# Mutating a minibinder against thioredoxin

The target was thioredoxin from Gammaproteobacteria.

Target sequence: MSSMTVRVELFHAPNCPRCERARILMRELAAGFGDRLDYRERDVVAALEDAARLGILATPTIVIDGRLAFTGLPAKDSLQTALQTAVEAEDRAEP

Starting minibinder: SSSSSSAAEEILEEMKEEFAKFWKKIDEYEDRYDENAEADDDDDEDARELRRLKEAIRRKQELFLRVVEEFRREEEE

Modelled complex:
Amino acid sequence: MSSMTVRVELFHAPNCPRCERARILMRELAAGFGDRLDYRERDVVAALEDAARLGILATPTIVIDGRLAFTGLPAKDSLQTALQTAVEAEDRAEP
Amino acid sequence: SSSSSSAAEEILEEMKEEFAKFWKKIDEYEDRYDENAEADDDDDEDARELRRLKEAIRRKQELFLRVVEEFRREEEE
Repeated sequence: MSSMTVRVELFHAPNCPRCERARILMRELAAGFGDRLDYRERDVVAALEDAARLGILATPTIVIDGRLAFTGLPAKDSLQTALQTAVEAEDRAEP
Repeated sequence: SSSSSSAAEEILEEMKEEFAKFWKKIDEYEDRYDENAEADDDDDEDARELRRLKEAIRRKQELFLRVVEEFRREEEE
């Protein structure tokens, strides 16, 4: 019932092979977190206003809880750790 | 028929096309870096151009947001 869900957005562009690899990676990892992640894929051109507000300068870019987390294709372990840390932060009050 | 708001839509669409061109070029440069990871030269022209492209995107993002805000204000007036 509480909103302890981490919002993760993958911003991607058309004709972007690294974006496709990032999409596959995120879908695999998000499945392991279940309802703890609200994972969404966003086209950077279609969502240009949000991309501009976030300062997205390249694709793929992964945004966690409204903050830029990775630019480019991250290593799987690095992404897993960032997601786990964000989920743990939601469980604890961060100062 | 259709009314006069299509001029604003054309401006926004043109800006989207400029962003798409910039992101495509940045993706091409970064894909080369990922493939070989050989960007260890201070005089690397690709690294300089990538930085310039990212700065250009930042400025265009600021302009785009101003256009969107003006469009929304005109709609509400």

All structures and binding outcomes here were predicted by a model, and experiments might show something different.

1. The first mutant changed the binder's Lys16 to Ile, Glu30 to Tyr, Gln61 to Lys and Arg72 to Met. Lys16 had rested on target Val45 and Leu48, while Glu30 and Arg72 formed salt bridges with target Arg18 and Glu49, respectively. Gln61 had touched target Ala52 and hydrogen-bonded to the backbone of target Ile56. The mutant ranked worse than the starting design, which remained the current lead. The model could not place it reliably, perhaps because several polar links were disturbed together.

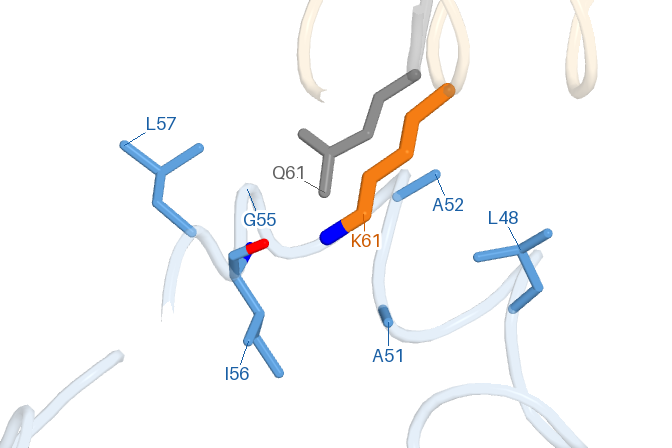
Gln61 to Lys, overlaid on the earlier pose near target Ala52 and Ile56, with the old side chain in gray, the new one in orange and target residues in blue. These views use one predicted model apiece and draw its polar contacts as dashes; the text counts only contacts that most of the models share.

2. Next came Ala20 to Met, Trp23 to Ile, Asp31 to Arg and Leu65 to Arg. Trp23 had lain against target Val44, Val45, Leu48 and Ala58, and Leu65 against target Ala52 and Arg53. Ala20 had only grazed target Val45, as Asp31 had target Arg18. The calculation disfavored this mutant and found no dependable binding arrangement. Removing a large ring from a hydrophobic patch may have hurt, as may placing positive charges near the target's arginines.

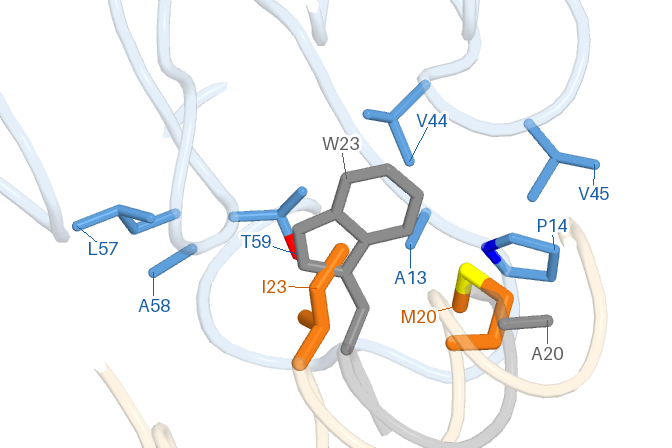
Trp23 to Ile and Ala20 to Met, with target Val44, Val45 and Ala58.

3. Trp23 to Tyr, on its own, swapped the ring that the binder's first helix presented to target Val44, Val45, Leu48 and Ala58. The modelled interface improved greatly, and this mutant became the current lead. Tyr23 nestled against target Val44, Ile56, Leu57 and Ala58 and hydrogen-bonded to the backbone of Ile56, while binder Leu65 gained contact with target Glu49. Tyrosine probably suited the site because its ring could cover hydrophobic side chains while its hydroxyl reached a polar backbone group.

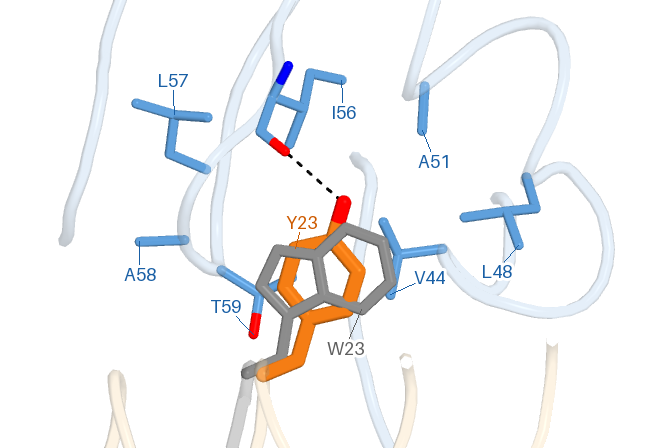
Trp23 to Tyr among target Val44, Ile56, Leu57 and Ala58.

4. Phe19 to Lys, Phe64 to Ala and Arg72 to Lys were tried together. Both phenylalanines had leaned on target Leu48, with Phe64 also touching target Glu49, the salt-bridge partner of Arg72. By the model, the mutant was far less likely to bind. No trustworthy pose emerged, but stripping the aromatic cover from target Leu48 was a plausible cause.

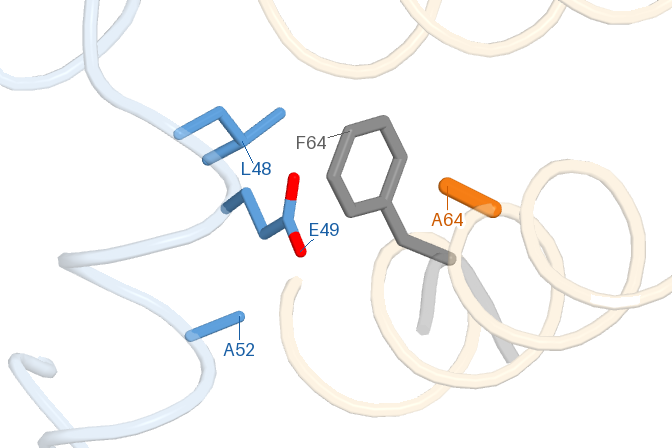
Phe64 to Ala, superimposed on the earlier pose beside target Leu48, Glu49 and Ala52.

5. This mutant carried Phe19 to Ala, Tyr33 to Ile and Gln61 to Leu. Phe19 had touched target Leu48, Tyr33 had no steady partner, and Gln61, on the second helix, had met target Ala52 and bonded to the Ile56 backbone. It ranked better, and all three mutations passed into the current lead. Ala19 still reached target Leu48, Ile33 stayed off the interface, and Leu61 settled against target Leu48 and Ala52. Binder Lys16 and Tyr23 also picked up contact with Leu48. Closer hydrophobic packing around that target leucine may have outweighed the lost hydrogen bond, though no one mutation could be credited.

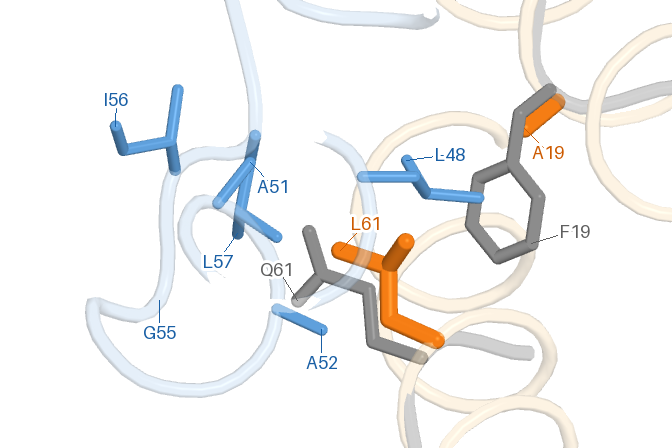
Gln61 to Leu and Phe19 to Ala around target Leu48 and Ala52.

6. Glu30 to Gln removed the charge from a binder residue that had formed a salt bridge with target Arg18. The ranking was about the same, so the current lead stayed. Gln30 lay against Arg18, and binder Asp27 left target Thr59 to form its own salt bridge with that arginine, possibly making up for the loss.

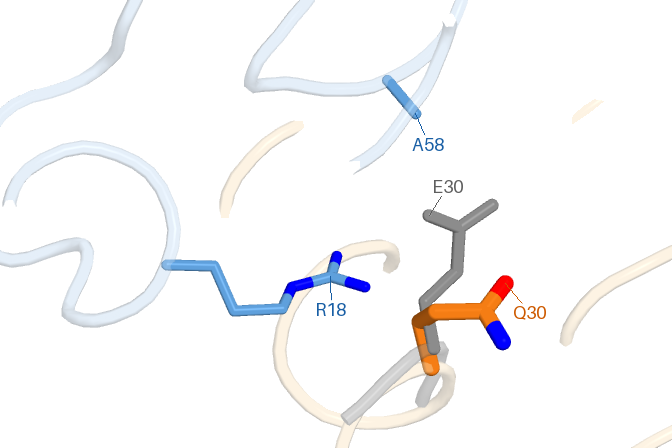
Glu30 to Gln near target Arg18 and Ala58.

7. Asp27 to His and Glu30 to Gln were combined with Glu75 to Lys and Glu76 to Arg. Asp27 had hydrogen-bonded to the side chain and backbone of target Thr59, Glu30 had paired with target Arg18, and the other two had no lasting contacts. The calculation showed no real preference, and the mutations were dropped. His27 touched target Cys16 and bonded to the backbone of target Asn15, Gln30 only brushed Arg18, and Lys75 and Arg76 stayed clear. One set of loop contacts had apparently replaced another of similar value.

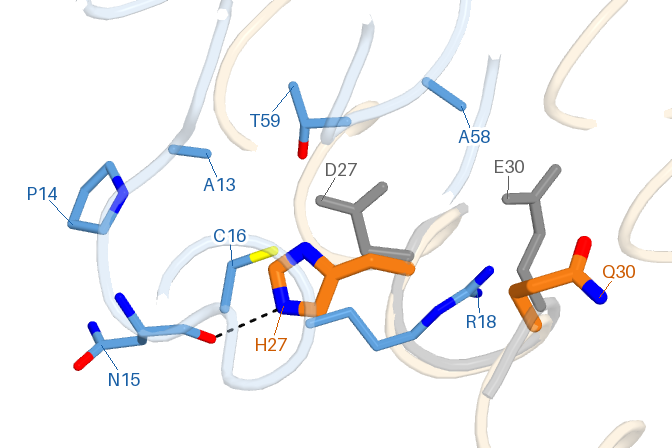
Asp27 to His and Glu30 to Gln, with target Asn15, Cys16, Arg18 and Thr59.

8. Ala7 to Glu altered a site early in the binder's first helix that made no stable contact with thioredoxin. The modelled interface was essentially unchanged, and the mutation was not kept. Glu7 found no partner either, which likely explained the indifference.

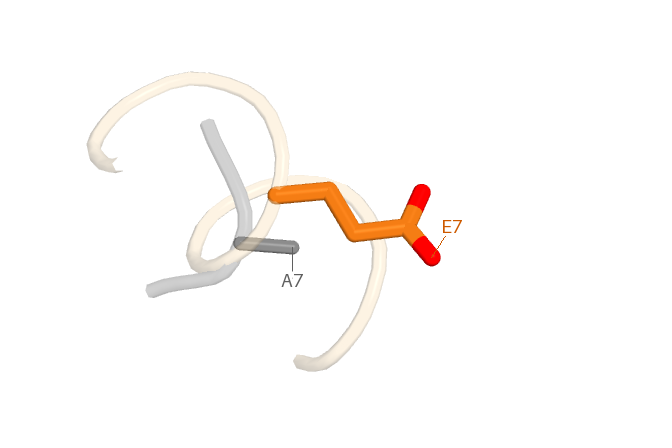
Ala7 to Glu, with no target residue near enough to be drawn.

9. Tyr23 to Met, Asp31 to Tyr, Lys54 to Trp and Leu65 to Asp came as a set. Tyr23 had occupied the hydrophobic patch and bonded to target Ile56, and Asp31 by now had a salt bridge with target Arg18. Lys54 had rested on target Leu57, and Leu65 on target Glu49, Ala52 and Arg53. The mutant ranked far worse, and its position on the target was uncertain. Methionine lacks tyrosine's ring and hydroxyl, and Asp65 might have repelled Glu49, but these effects could not be separated from the other mutations.

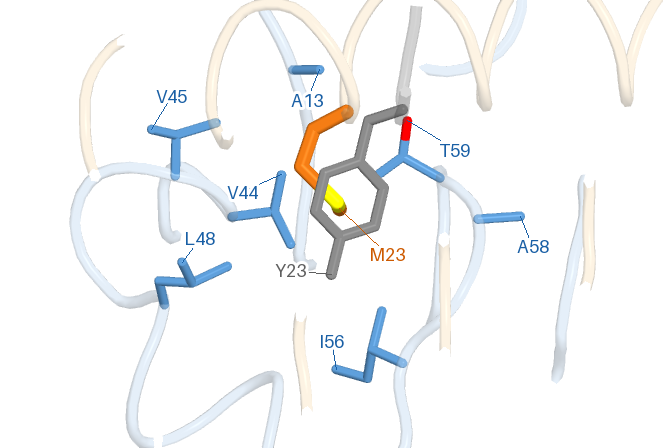
Tyr23 to Met, laid onto the earlier pose among target Val44, Leu48, Ile56 and Ala58.

10. Glu69 to Asp shortened an acidic binder side chain that had only skimmed target Arg53. By the model, binding was about as likely as before, and Glu69 was retained. Asp69 did form a salt bridge with Arg53. Such pairs often add little where water competes for the charges, which may have been the case here.

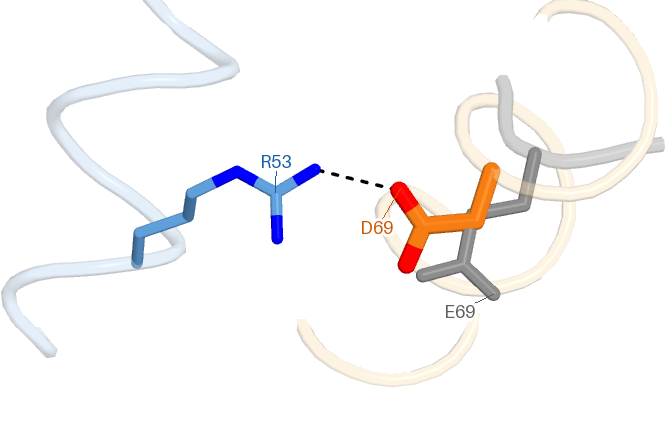
Glu69 to Asp beside target Arg53.

11. On the binder's second helix, Ile57 to Tyr and Leu65 to Tyr joined Glu69 to Asp. Binder Ile57 had touched target Leu57, Leu65 had spanned target Glu49, Ala52 and Arg53, and Glu69 had been just within reach of Arg53. The modelled interface deteriorated sharply. Tyr57 still met target Leu57, but Tyr65 kept only Glu49, and Asp69 had no steady partner. Since Asp69 alone had been harmless, the likelier problem was that one or both bulky tyrosines fitted poorly.

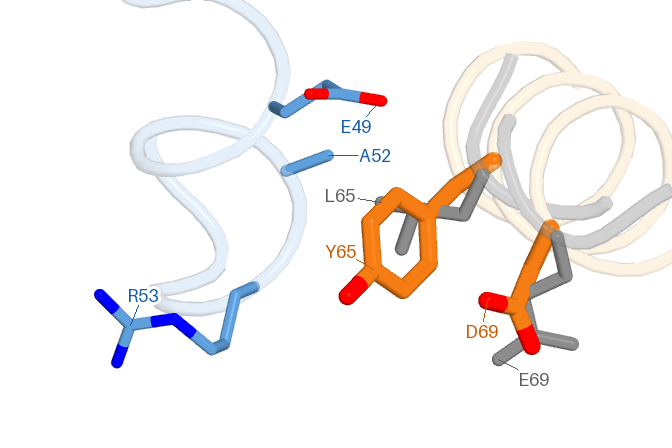
Leu65 to Tyr and Glu69 to Asp, facing target Glu49, Ala52 and Arg53.

12. Tyr23 to Trp restored the binder's original residue, replacing a ring that had touched target Val44, Leu48, Ile56, Leu57 and Ala58 and bonded to the Ile56 backbone. The calculation strongly disfavored it. Trp23 kept those neighbours, added target Thr59 and bonded to the backbone of target Leu57 instead. Together with the third mutant, this suggested that tyrosine's size and hydrogen-bond geometry mattered more than broader coverage.

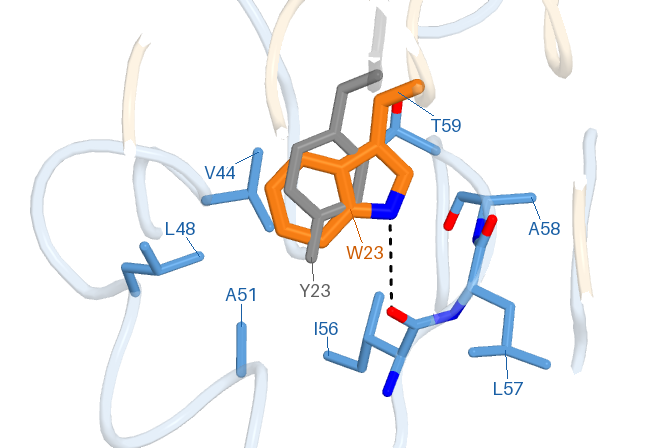
Tyr23 to Trp among target Val44, Ile56, Leu57 and Thr59.

13. Another mutant brought together Tyr23 to Phe, Glu30 to Phe, Phe64 to Arg and Glu69 to Asp. Tyr23 had bonded to target Ile56, Glu30 had paired with target Arg18, Phe64 had covered target Leu48 and Glu49, and Glu69 had grazed target Arg53. It ranked far below the current lead. Phe23 stayed in the patch without the hydrogen bond, and Arg64 lost hold of the target, although Phe30 lay on Arg18 and Asp69 paired with Arg53. The missing hydroxyl at binder position 23 and the missing ring at 64 were both reasonable suspects.

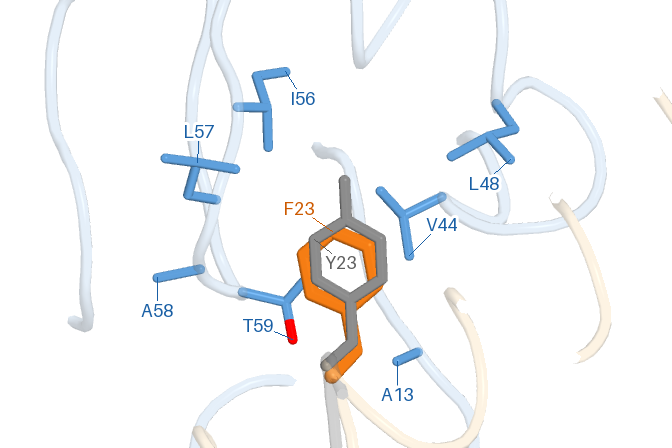
Tyr23 to Phe, with target Val44, Ile56, Leu57 and Ala58.

14. Lys16 to Tyr, Ile57 to Trp, Leu61 to Tyr and Leu65 to Met followed. On the target, Lys16 had contacted Val45 and Leu48; Ile57 had met Leu57; Leu61 had touched Leu48 and Ala52; and Leu65 had reached Glu49, Ala52 and Arg53. The model judged binding much less likely. Tyr16 kept its partners, and Tyr61 even added target Leu57 and a backbone bond to target Ile56. However, Trp57 scarcely reached target Leu57, Met65 lost Arg53, and binder Asp27 lost its bonds to target Thr59. The larger rings may have kept the helices from seating well.

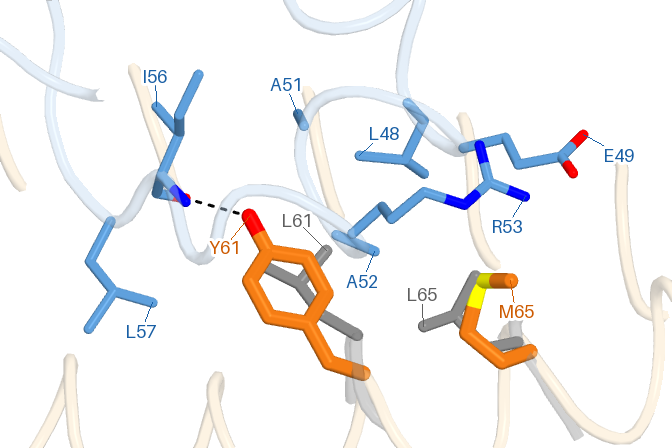
Leu61 to Tyr and Leu65 to Met near target Leu48, Ala52, Arg53 and Ile56.

15. Here the mutations were Ala20 to Glu, Glu30 to Asp, Lys54 to Trp and Phe64 to His. Ala20 had sat against target Val45, Glu30 had paired with target Arg18, Lys54 had lain along target Leu57, and Phe64 had covered target Leu48 and Glu49. A large deterioration of the modelled interface resulted. Glu20 still touched Val45 and Asp30 touched Arg18 without a salt bridge, but neither Trp54 nor His64 held a steady contact. Lost packing on the two target leucines probably contributed, despite some new contacts elsewhere.

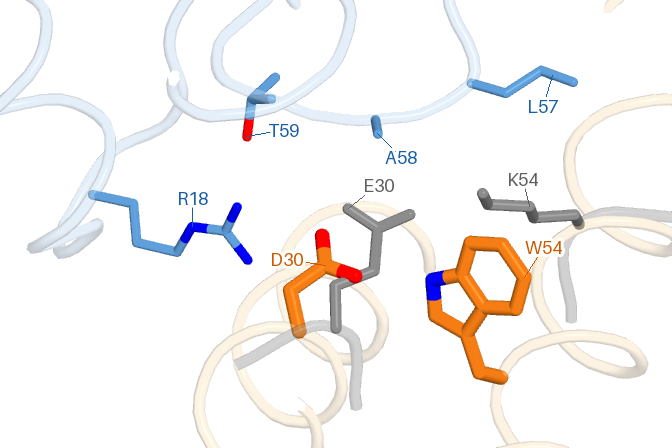
Glu30 to Asp and Lys54 to Trp, with target Arg18 and Leu57.

16. Asp27 to Ile, Glu30 to Gln, Asp31 to Met and Ile57 to Leu were made together. Asp27 had bonded to target Thr59, Glu30 and Asp31 had both formed salt bridges with target Arg18, and binder Ile57 had touched target Leu57. The calculation favored this mutant, which became the current lead. Ile27 now lay on target Cys16, Met31 on target Pro17 and Gln30 on target Arg18, while binder Leu57 kept the contact with target Leu57. Nonpolar packing along this stretch may have more than repaid the lost polar links and some reduced packing by Tyr23, though the mutations' individual shares were unknown.

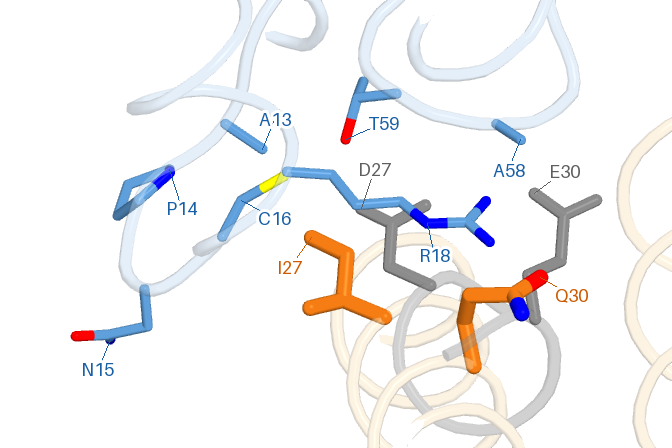
Asp27 to Ile and Glu30 to Gln near target Cys16, Arg18 and Thr59.

17. Gln30 to Leu replaced the binder's polar side chain lying against target Arg18 with a hydrophobic one. The mutant ranked far worse and was discarded, with no reliable pose to inspect. Glutamate and glutamine had both served here, so the charged arginine may have preferred a long neighbour with a polar tip.

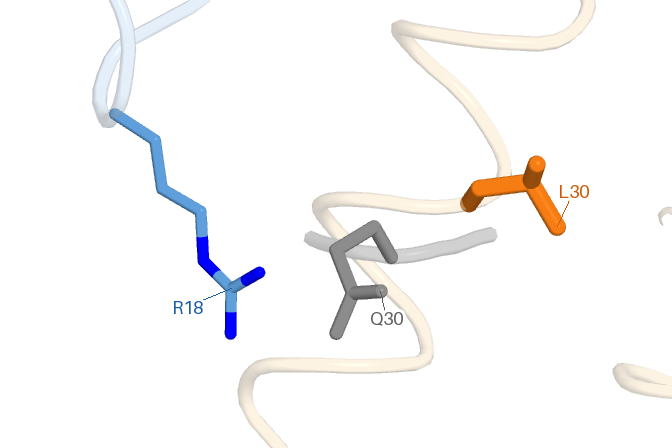
Gln30 to Leu, overlaid on the earlier pose next to target Arg18.

The best design overall was the sixteenth mutant, which ranked far better than the start and had a confidently predicted interface. It carried Phe19 to Ala, Trp23 to Tyr, Asp27 to Ile, Glu30 to Gln, Asp31 to Met, Tyr33 to Ile, Ile57 to Leu and Gln61 to Leu.

Final sequence: SSSSSSAAEEILEEMKEEAAKFYKKIIEYQMRIDENAEADDDDDEDARELRRLKEALRRKLELFLRVVEEFRREEEE

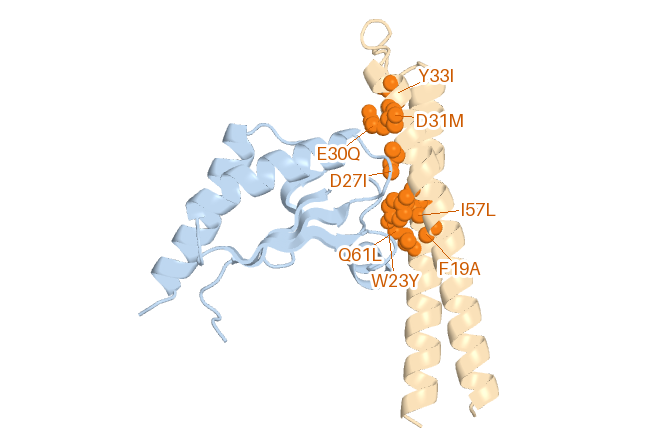
The whole final complex, with the target in pale blue, the binder in pale orange and side chains that differ from the start as orange spheres.

Against this thioredoxin, the predictions most clearly favored tyrosine at binder position 23, touching target Val44 and Leu57 and hydrogen-bonding to the Ile56 backbone. Around it they favored a hydrophobic face, with binder Ala19, Leu61, Phe64 and Leu65 covering the target helix from Leu48 to Arg53, and Lys54 and an aliphatic residue at 57 meeting target Leu57. Nonpolar residues at binder positions 27 and 31 were favored, as part of a group, against target Cys16 and Pro17, while position 30 did best with glutamine or glutamate. Binder Asp34, Glu69 and Arg72 supplied salt bridges to target Arg18, Arg53 and Glu49, respectively.

The clearest things to avoid, by the model, were tryptophan at binder position 23 and leucine at 30, each tested alone. Combined mutants also argued, less directly, against replacing Phe64 or Leu65 and against putting large rings at binder positions 54 and 57.